The binder covers a mostly helical patch on its target, the PIN-family toxin component of a putative bacterial toxin-antitoxin system. Aromatic and aliphatic side chains share this surface with polar and charged ones, and short loops offer exposed backbone for hydrogen bonding.

Target sequence: MKVILDSNVVMAGFLWPGICTRFFDLANSGQIDCFTSSDLIAEIDDVLHREQHAHHVTRTGLSAKQLVAHYRRFAQLIPARKLTEQICRDADDDAVLACALSAQASLIVTGDKDLRVLHPWRDIHILNPSQALRFIEAQATQK

The binder began as this 113-residue nanobody: QVQLQESGGGLVQAGGSLRLSCAASGNTDRIYIMGWYRQAPGKEREFVAAILRDGYTNYADSVKGRFTISRDNAKNTVYLQMNSLKPEDTAVYYCASGNPEYWGQGTQVTVSS

Modelled complex:
Amino acid sequence: MKVILDSNVVMAGFLWPGICTRFFDLANSGQIDCFTSSDLIAEIDDVLHREQHAHHVTRTGLSAKQLVAHYRRFAQLIPARKLTEQICRDADDDAVLACALSAQASLIVTGDKDLRVLHPWRDIHILNPSQALRFIEAQATQK
Amino acid sequence: QVQLQESGGGLVQAGGSLRLSCAASGNTDRIYIMGWYRQAPGKEREFVAAILRDGYTNYADSVKGRFTISRDNAKNTVYLQMNSLKPEDTAVYYCASGNPEYWGQGTQVTVSS
């Protein structure tokens, strides 16, 4: 299954105890194929450098740059085409949609309501982390 | 919730070795990064080593080649093997897991010359 993780899901997976870490396990075991783009990597880097996250990043013992580099070990970097029109209010959210189309992804994992109201979008599921895990598990049992 | 308990500290002569353990209990499968920190008297707490759930490790420059962090997922335990110890390694060593305020109580390591 081809999956896109939005930037806040990636950050939460590194910085917080919780369910977002499960997506890293699934990607590392090959149960999902995680994709990213230069625009999404830049957004993850920006999010990890925000002042409100600085002490959380420090407590990992890694820099924001090291966390991004670690994410790139299992998230496949692809060239993403820009959308022909703006879909979301925030153009950075359109980068998530663009990456998902270019990767031919089945699933976008995001807590962002502006993205989730589009669900389903062009046969792409847009689900929060809990819903996404249940969806991945349901697909695995069908096989 | 995660609970952390450090052990293995003590008094050792310079050049000696110690192995610290951090037993984690609770929802430990929800923590991706675990690490060791230390605080010497009169100094700020500083990073020592981190291990990610997939086995990736990172070390402070001051301990590279002397310290090894490892993880036993079956026992939910993280280890710090400390070799070639120096007096400047004297500190309270803390295990930490995830964010934000979850630290163990610490274990004293004292390296005498």
């Amino acid at each position: 299954m081809k999956v896109i993780l939005d930037s806040n899901v990636v950050m939460a997976g590194f910085l917080w105890p919780g369910i977002c870490t499960r997506f890293f396990d699934l990607a590392n075991s090959g149960q999902i194929d995680c994709f990213t783009s230069s625009d999404l990597i830049a957004e993850i880097d920006d999010v990890l450098h925000r002042e409100q996250h600085a002490h959380h990043v420090t407590r990992t013992g890694l820099s924001a740059k090291q966390l991004v580099a670690h994410y790139r070990r299992f998230a496949q970097l692809i060239p993403a085409r820009k959308l022909t029109e703006q879909i979301c209010r925030d153009a950075d959210d359109d980068a998530v949609l663009a990456c998902a189309l270019s990767a031919q992804a089945s699933l976008i994992v995001t807590g962002d309501k502006d993205l989730r109201v589009l669900h389903p979008w062009r046969d792409i599921h847009i689900l929060n982390p809990s819903q996404a895990l249940r969806f991945i598990e349901a697909q695995a049992t069908q096989k | 919730q995660v609970q952390l308990q450090e052990s293995g500290g003590g008094l050792v002569q310079a050049g000696g070795s110690l192995r610290l353990s951090c037993a984690a209990s609770g929802n430990t499968d929800r923590i991706y990064i675990m690490g060791w920190y230390r605080q010497a008297p009169g100094k700020e707490r500083e990073f020592v080593a981190a291990i990610l759930r997939d086995g990736y490790t990172n070390y402070a420059d001051s301990v590279k080649g002397r310290f090894t962090i490892s993880r036993d997922n079956a026992k939910n335990t993280v280890y710090l093997q400390m070799n070639s110890l120096k007096p400047e390694d004297t500190a309270v060593y803390y295990c930490a897991s995830g964010n934000p305020e979850y630290w163990g109580q610490g274990t004293q390591v004292t390296v005498s010359s």

All structures and effects on binding here were computed, not measured. Numbering is sequential along each chain and follows no antibody scheme.

In the starting model, the nanobody's three binding loops, CDR1, CDR2 and CDR3, all reached the target, helped by several framework residues. Each variant was built on the current lead, the best design up to that point, and compared with it.

When Y32F was introduced into CDR1, predicted binding weakened. The binder's tyrosine had rested against target F14, T21 and F24 and hydrogen-bonded to N28 and H70. Phenylalanine lacks only the hydroxyl, yet the variant could not be placed reliably, which suggests that this polar tip mattered. Y32 stayed.

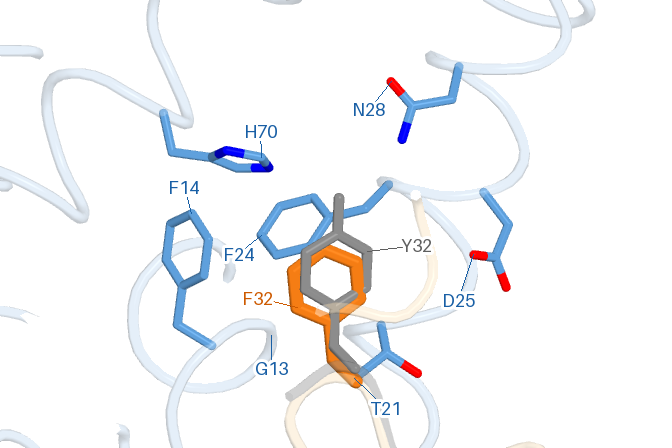
Y32F near target F14, T21, F24, N28 and H70, with the old side chain in gray, the new one in orange and target residues in blue. These views use one predicted model apiece and draw its polar contacts as dashes; the text goes by what most predictions agree on, which may be fewer bonds.

The L52D+P100E variant, altered in CDR2 and CDR3, was dropped, with far weaker predicted binding. Binder L52 had leaned on target H70, while P100 only grazed target R59. No dependable pose emerged afterward. Burying a charge where leucine had sat could be costly, but the effects of the two changes cannot be separated.

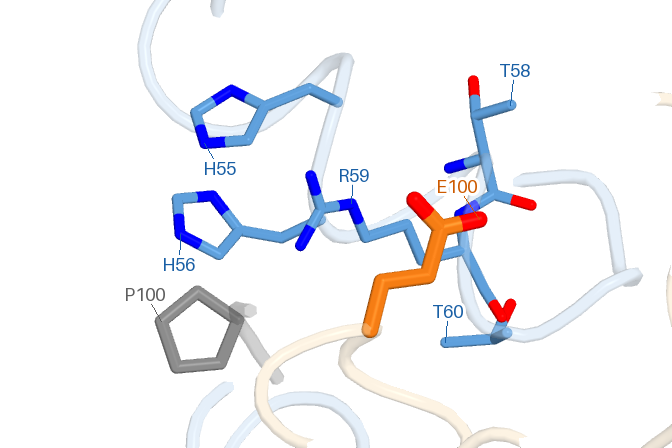
P100E near target H56, R59 and T60, with the variant laid onto the earlier design's pose.

The outcome of L52V was a predicted gain in binding, making it the current lead. Valine kept leucine's contact with target H70, and binder A50 now met target G61. A shorter hydrophobic side chain may have let CDR2 settle closer to the surface.

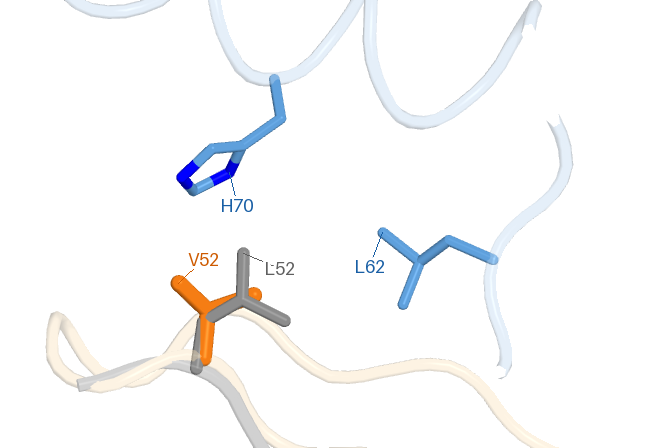
L52V beside target L62 and H70.

The binder with D54F in CDR2 was expected to bind far less tightly than the current lead, and was set aside. Aspartate had formed a hydrogen bond with target H70 and a salt bridge with R73. A phenyl ring can replace neither, which may be why the variant had no convincing placement.

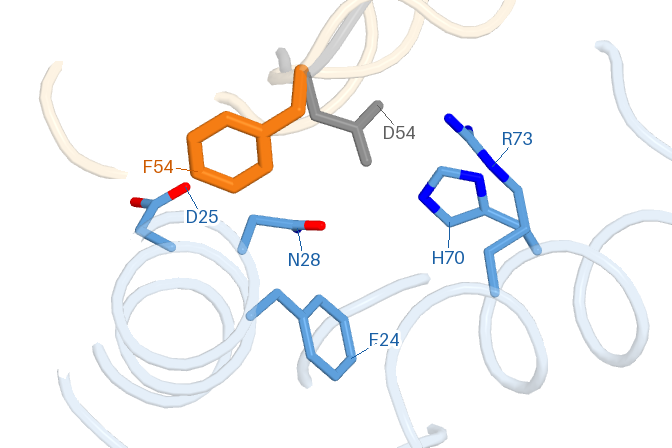
D54F near target N28, H70 and R73, with the variant laid onto the earlier design's pose.

For the R30F variant, the modelled strength of binding grew. This CDR1 arginine had lain against target P17 and G18, and phenylalanine touched only G18, so the contacts do not explain the gain. Relief of charge repulsion is possible, since the arginine had been near target R22 in the starting model. The current lead now carried R30F+L52V.

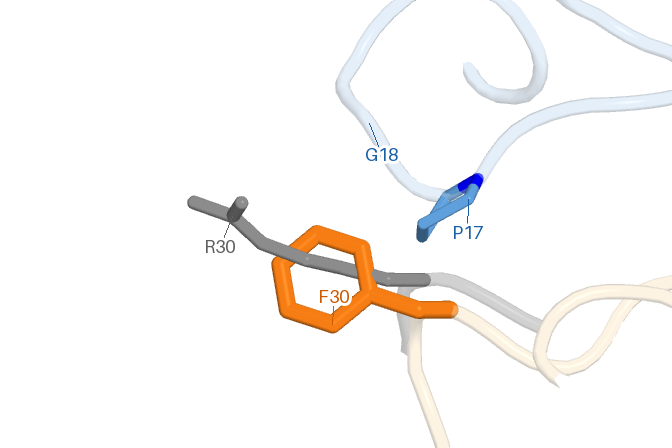
R30F beside target P17 and G18.

With N99Y introduced into CDR3, computed binding weakened, so N99 stayed. The asparagine had hydrogen-bonded to the backbone of target F14 and W16 while nestling against L15 and W16. Tyrosine touched W16 and H56, and binder F30 picked up target P17, but the hydrogen bonds vanished. A small amide apparently suited this exposed backbone better than a large ring.

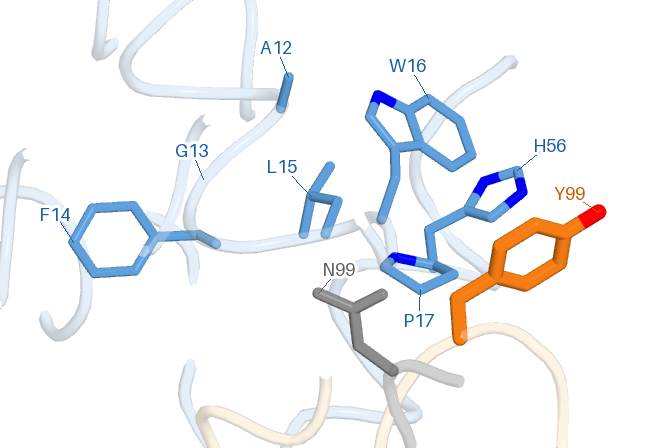
N99Y among target F14, L15, W16 and H56.

The P100L variant was discarded, as it was predicted to bind far worse. Leucine preserved proline's contact with target P17 and added a backbone hydrogen bond to R59. Over in CDR2, however, binder D54 lost target N28 and binder N58 lost target L62. These shifts hint at altered seating, though they hardly account for so large a drop.

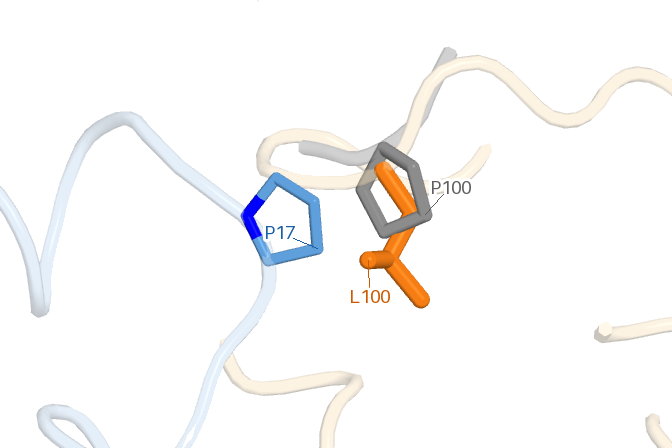
P100L beside target P17.

The outcome of D54F, tried this time with F30 in place, was a predicted loss of binding, and it was not kept. The ring lay against target D25 and N28, giving up aspartate's hydrogen bonds to N28 and H70 and its salt bridge with R73. New packing of binder Y56 and N58 against target Q66 seemingly could not compensate.

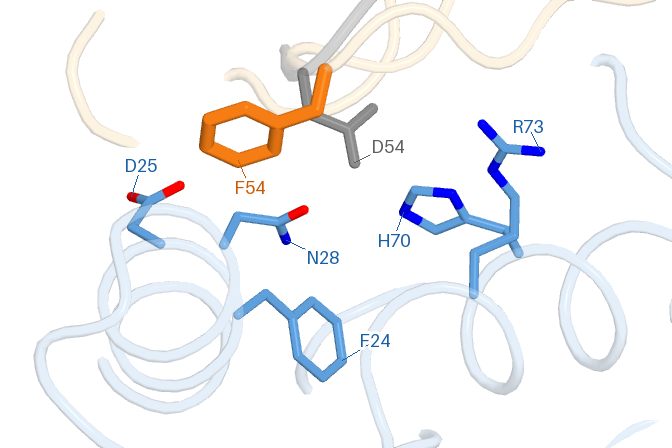
D54F among target D25, N28, H70 and R73.

The binder with D54L was expected to hold the target far less firmly than the current lead, and no trustworthy pose was found. Like phenylalanine, leucine cannot reproduce aspartate's polar links to target N28, H70 and R73. With both faring poorly, lost polarity looked a likelier cause than ring bulk alone. D54 remained.

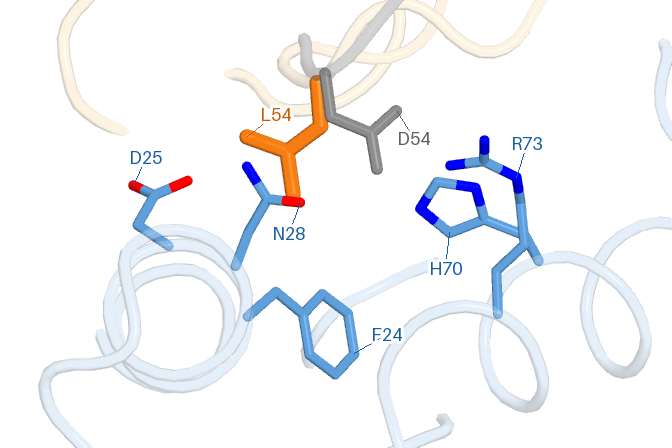
D54L among target D25, N28, H70 and R73.

For the V52M variant, predicted binding strength shrank, and valine stayed. Methionine kept target H70 and also reached F14 and L62, and other contacts appeared elsewhere, but binder A50 lost target G61. That contact had arrived when leucine became valine, so longer side chains here may prop CDR2 away from the target.

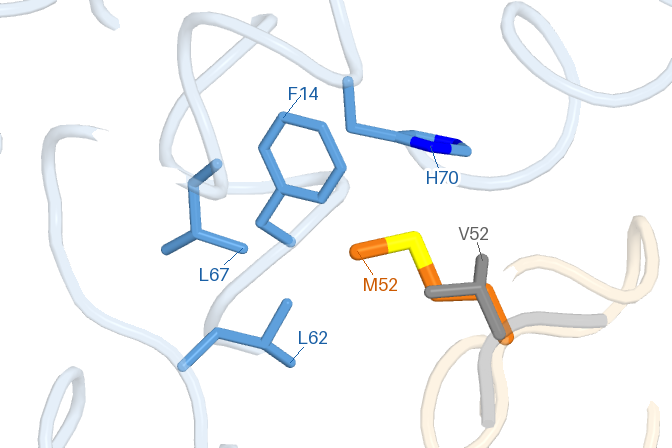
V52M near target F14, L62, L67 and H70.

When I33P was introduced into CDR1, modelled binding weakened sharply, and the change was rejected. Isoleucine had rested on target T60, whereas the proline variant could not be positioned with any certainty. Proline has less reach, restricts the backbone and removes its amide hydrogen, any of which could have unsettled the loop.

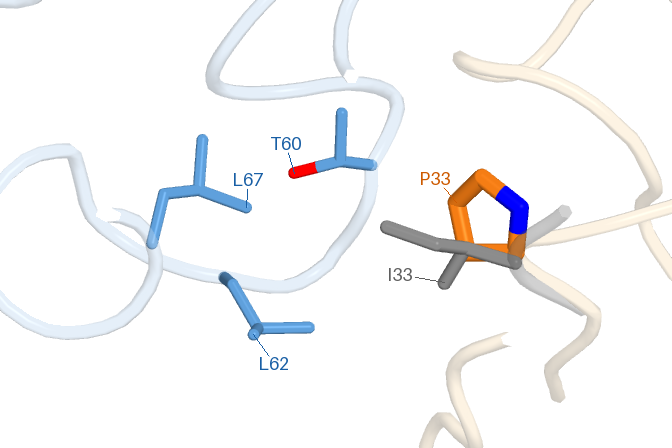
I33P near target T60, L62 and L67, with the variant laid onto the earlier design's pose.

The N58D variant in CDR2 was dropped for far poorer predicted binding. Asparagine had touched target L62 and hydrogen-bonded to Q66 and the backbone of G61. Aspartate has nearly the same shape, but its side chain is charged and cannot donate a hydrogen bond. That may explain why no reliable complex emerged.

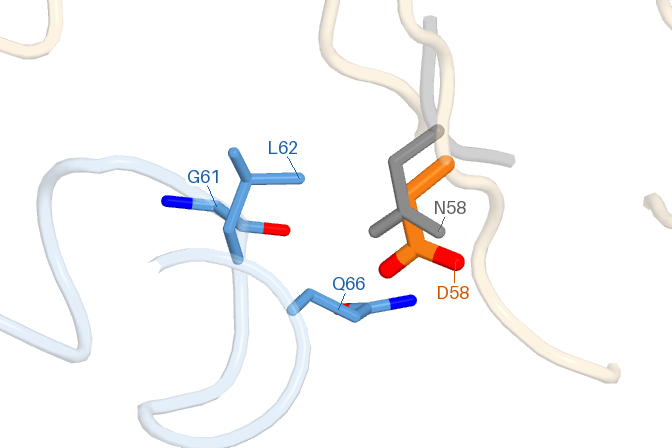
N58D beside target G61, L62 and Q66.

The outcome of Y56L, also in CDR2, was a computed loss of binding. Tyrosine had spanned target L62, H70 and R73, while leucine reached only H70. A broad, flat ring probably covered this stretch better than a short, branched chain could. Y56 was retained.

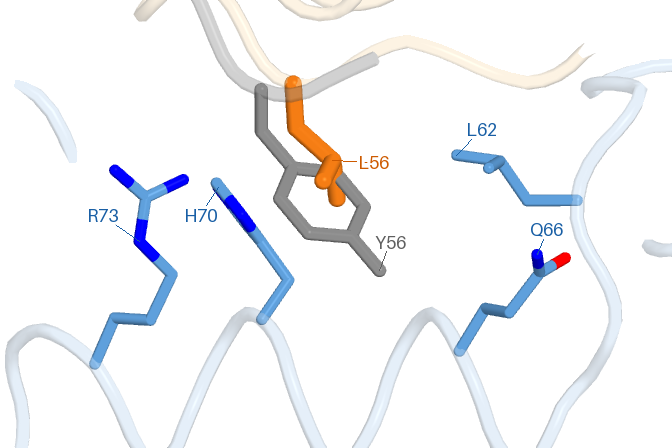
Y56L near target L62, Q66, H70 and R73.

The binder with P100M was expected to bind about as well as the current lead, which stayed in place. Methionine traded target P17 for R59. Binder N99 gained a backbone hydrogen bond to that arginine, binder E101 stopped packing against it, and CDR2 shed some packing. The exchanges may have balanced out, though why methionine was tolerated when leucine was not remained unclear.

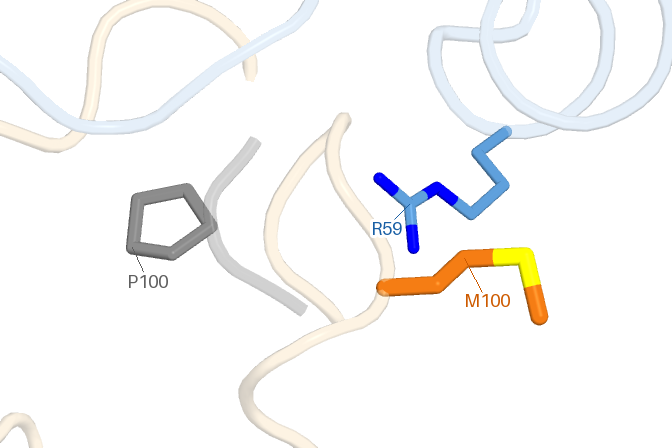
P100M beside target R59, with the old binder laid onto the new pose.

For the N99E variant, the predicted strength of binding fell. Glutamate touched target P17 and used its own backbone to hydrogen-bond with L15 and R59, but asparagine's bonds to the F14 and W16 backbone were gone. Despite new framework contacts, the short amide again seemed the better fit, and N99 was kept.

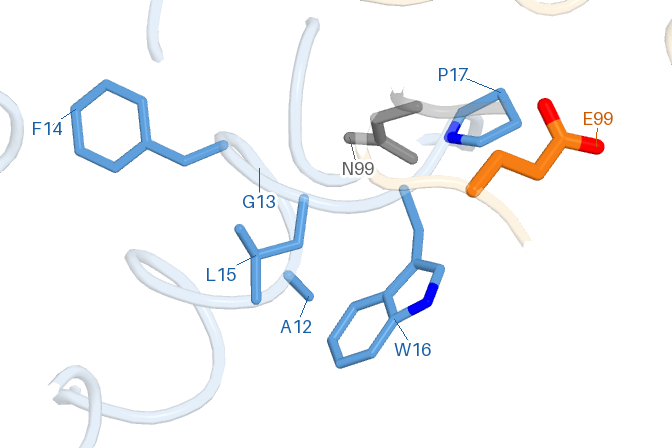
N99E near target F14, L15, W16 and P17.

Once I33N was introduced, computed binding became much weaker, and the variant was left behind. Isoleucine's contact with target T60 gave way to a model too uncertain to interpret. With target L62 and L67 nearby, a polar amide may have found little to repay the cost of shedding water.

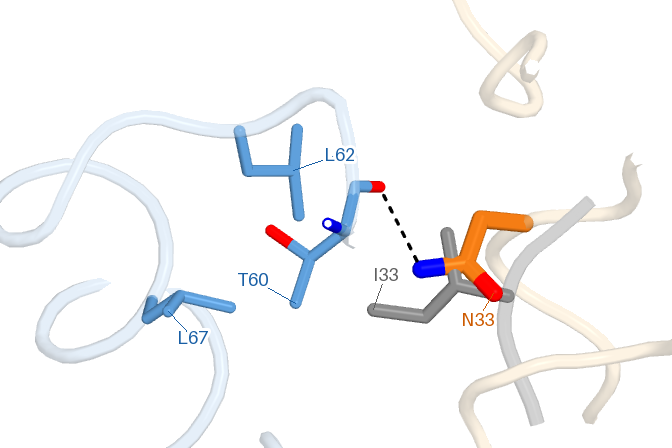
I33N near target T60, L62 and L67.

The F30S+I33Y variant was a keeper, predicted to bind better, and became the current lead. Serine gave up the contact with target G18 and found no consistent partner. Where isoleucine had met only target T60, tyrosine reached F14, T60, L62 and L67 and hydrogen-bonded to the F14 backbone. Filling that largely hydrophobic site is a plausible explanation, but the changes came together, so neither can take sole credit.

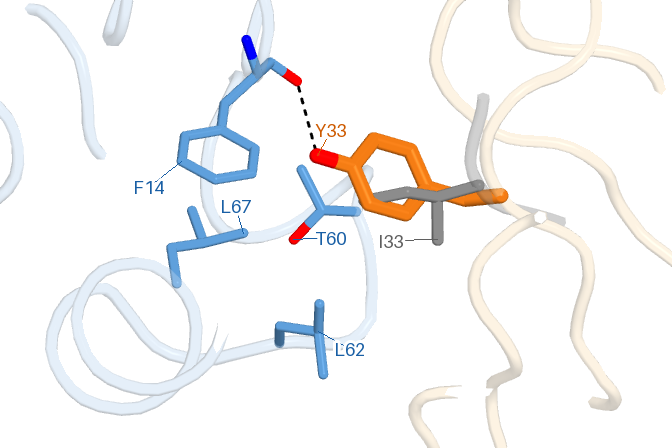
I33Y among target F14, T60, L62 and L67.

The outcome of Y33F was a gain in predicted binding, and it was carried forward. Phenylalanine stayed against target F14, T60 and L67 without the hydrogen bond or the L62 contact. Binder V52 now met target L62, binder N99 shifted a hydrogen bond from the backbone of target W16 to that of L15, and binder D54 lost its bond to target H70. Burying the hydroxyl may have cost more than its hydrogen bond returned.

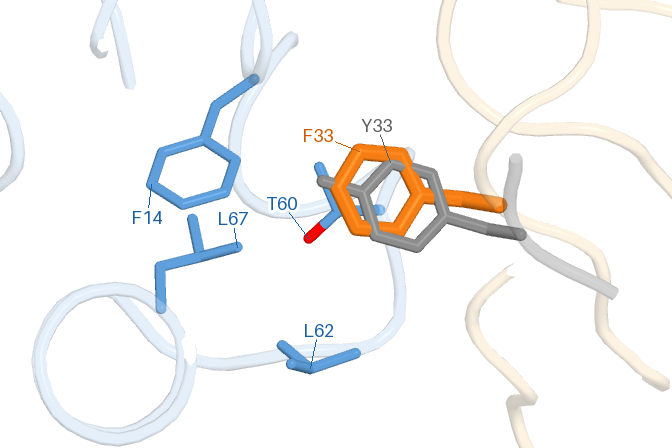
Y33F among target F14, T60, L62 and L67.

That variant was the best design overall. It differed from the start by R30S+I33F+L52V and was predicted to bind far better, with a confidently modelled interface.

Final sequence: QVQLQESGGGLVQAGGSLRLSCAASGNTDSIYFMGWYRQAPGKEREFVAAIVRDGYTNYADSVKGRFTISRDNAKNTVYLQMNSLKPEDTAVYYCASGNPEYWGQGTQVTVSS

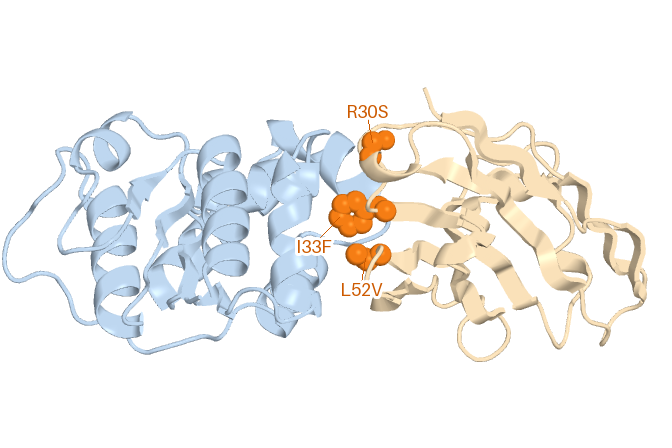
The final complex, with the target in pale blue, the binder in pale orange and the side chains that differ from the start as orange spheres.

Against this target, the predictions favor a binder with well-fitted hydrophobic side chains supported by specific polar ones. Position 33 did best with phenylalanine against target F14, T60 and L67, and position 52 with a compact valine beside target L62 and H70. Tyrosine was preferred at 32, apparently for its hydroxyl, and at 56 for its breadth. The models also favor asparagines at 58 and 99, where they can bond to the target's backbone, and aspartate at 54, facing polar target residues. Binder R53, paired with target D25, was never varied, while position 30 ended up without a steady contact.

The predictions argue against hydrophobic replacements at binder position 54, proline or a small polar residue at 33, longer side chains at 52, acids in place of either asparagine, and a bulky ring at 99. Position 100 accepted proline or methionine, but not leucine. Extra contacts alone were a poor guide to predicted binding, which seemed to depend more on matching each side chain's size and polarity to the surface it faced.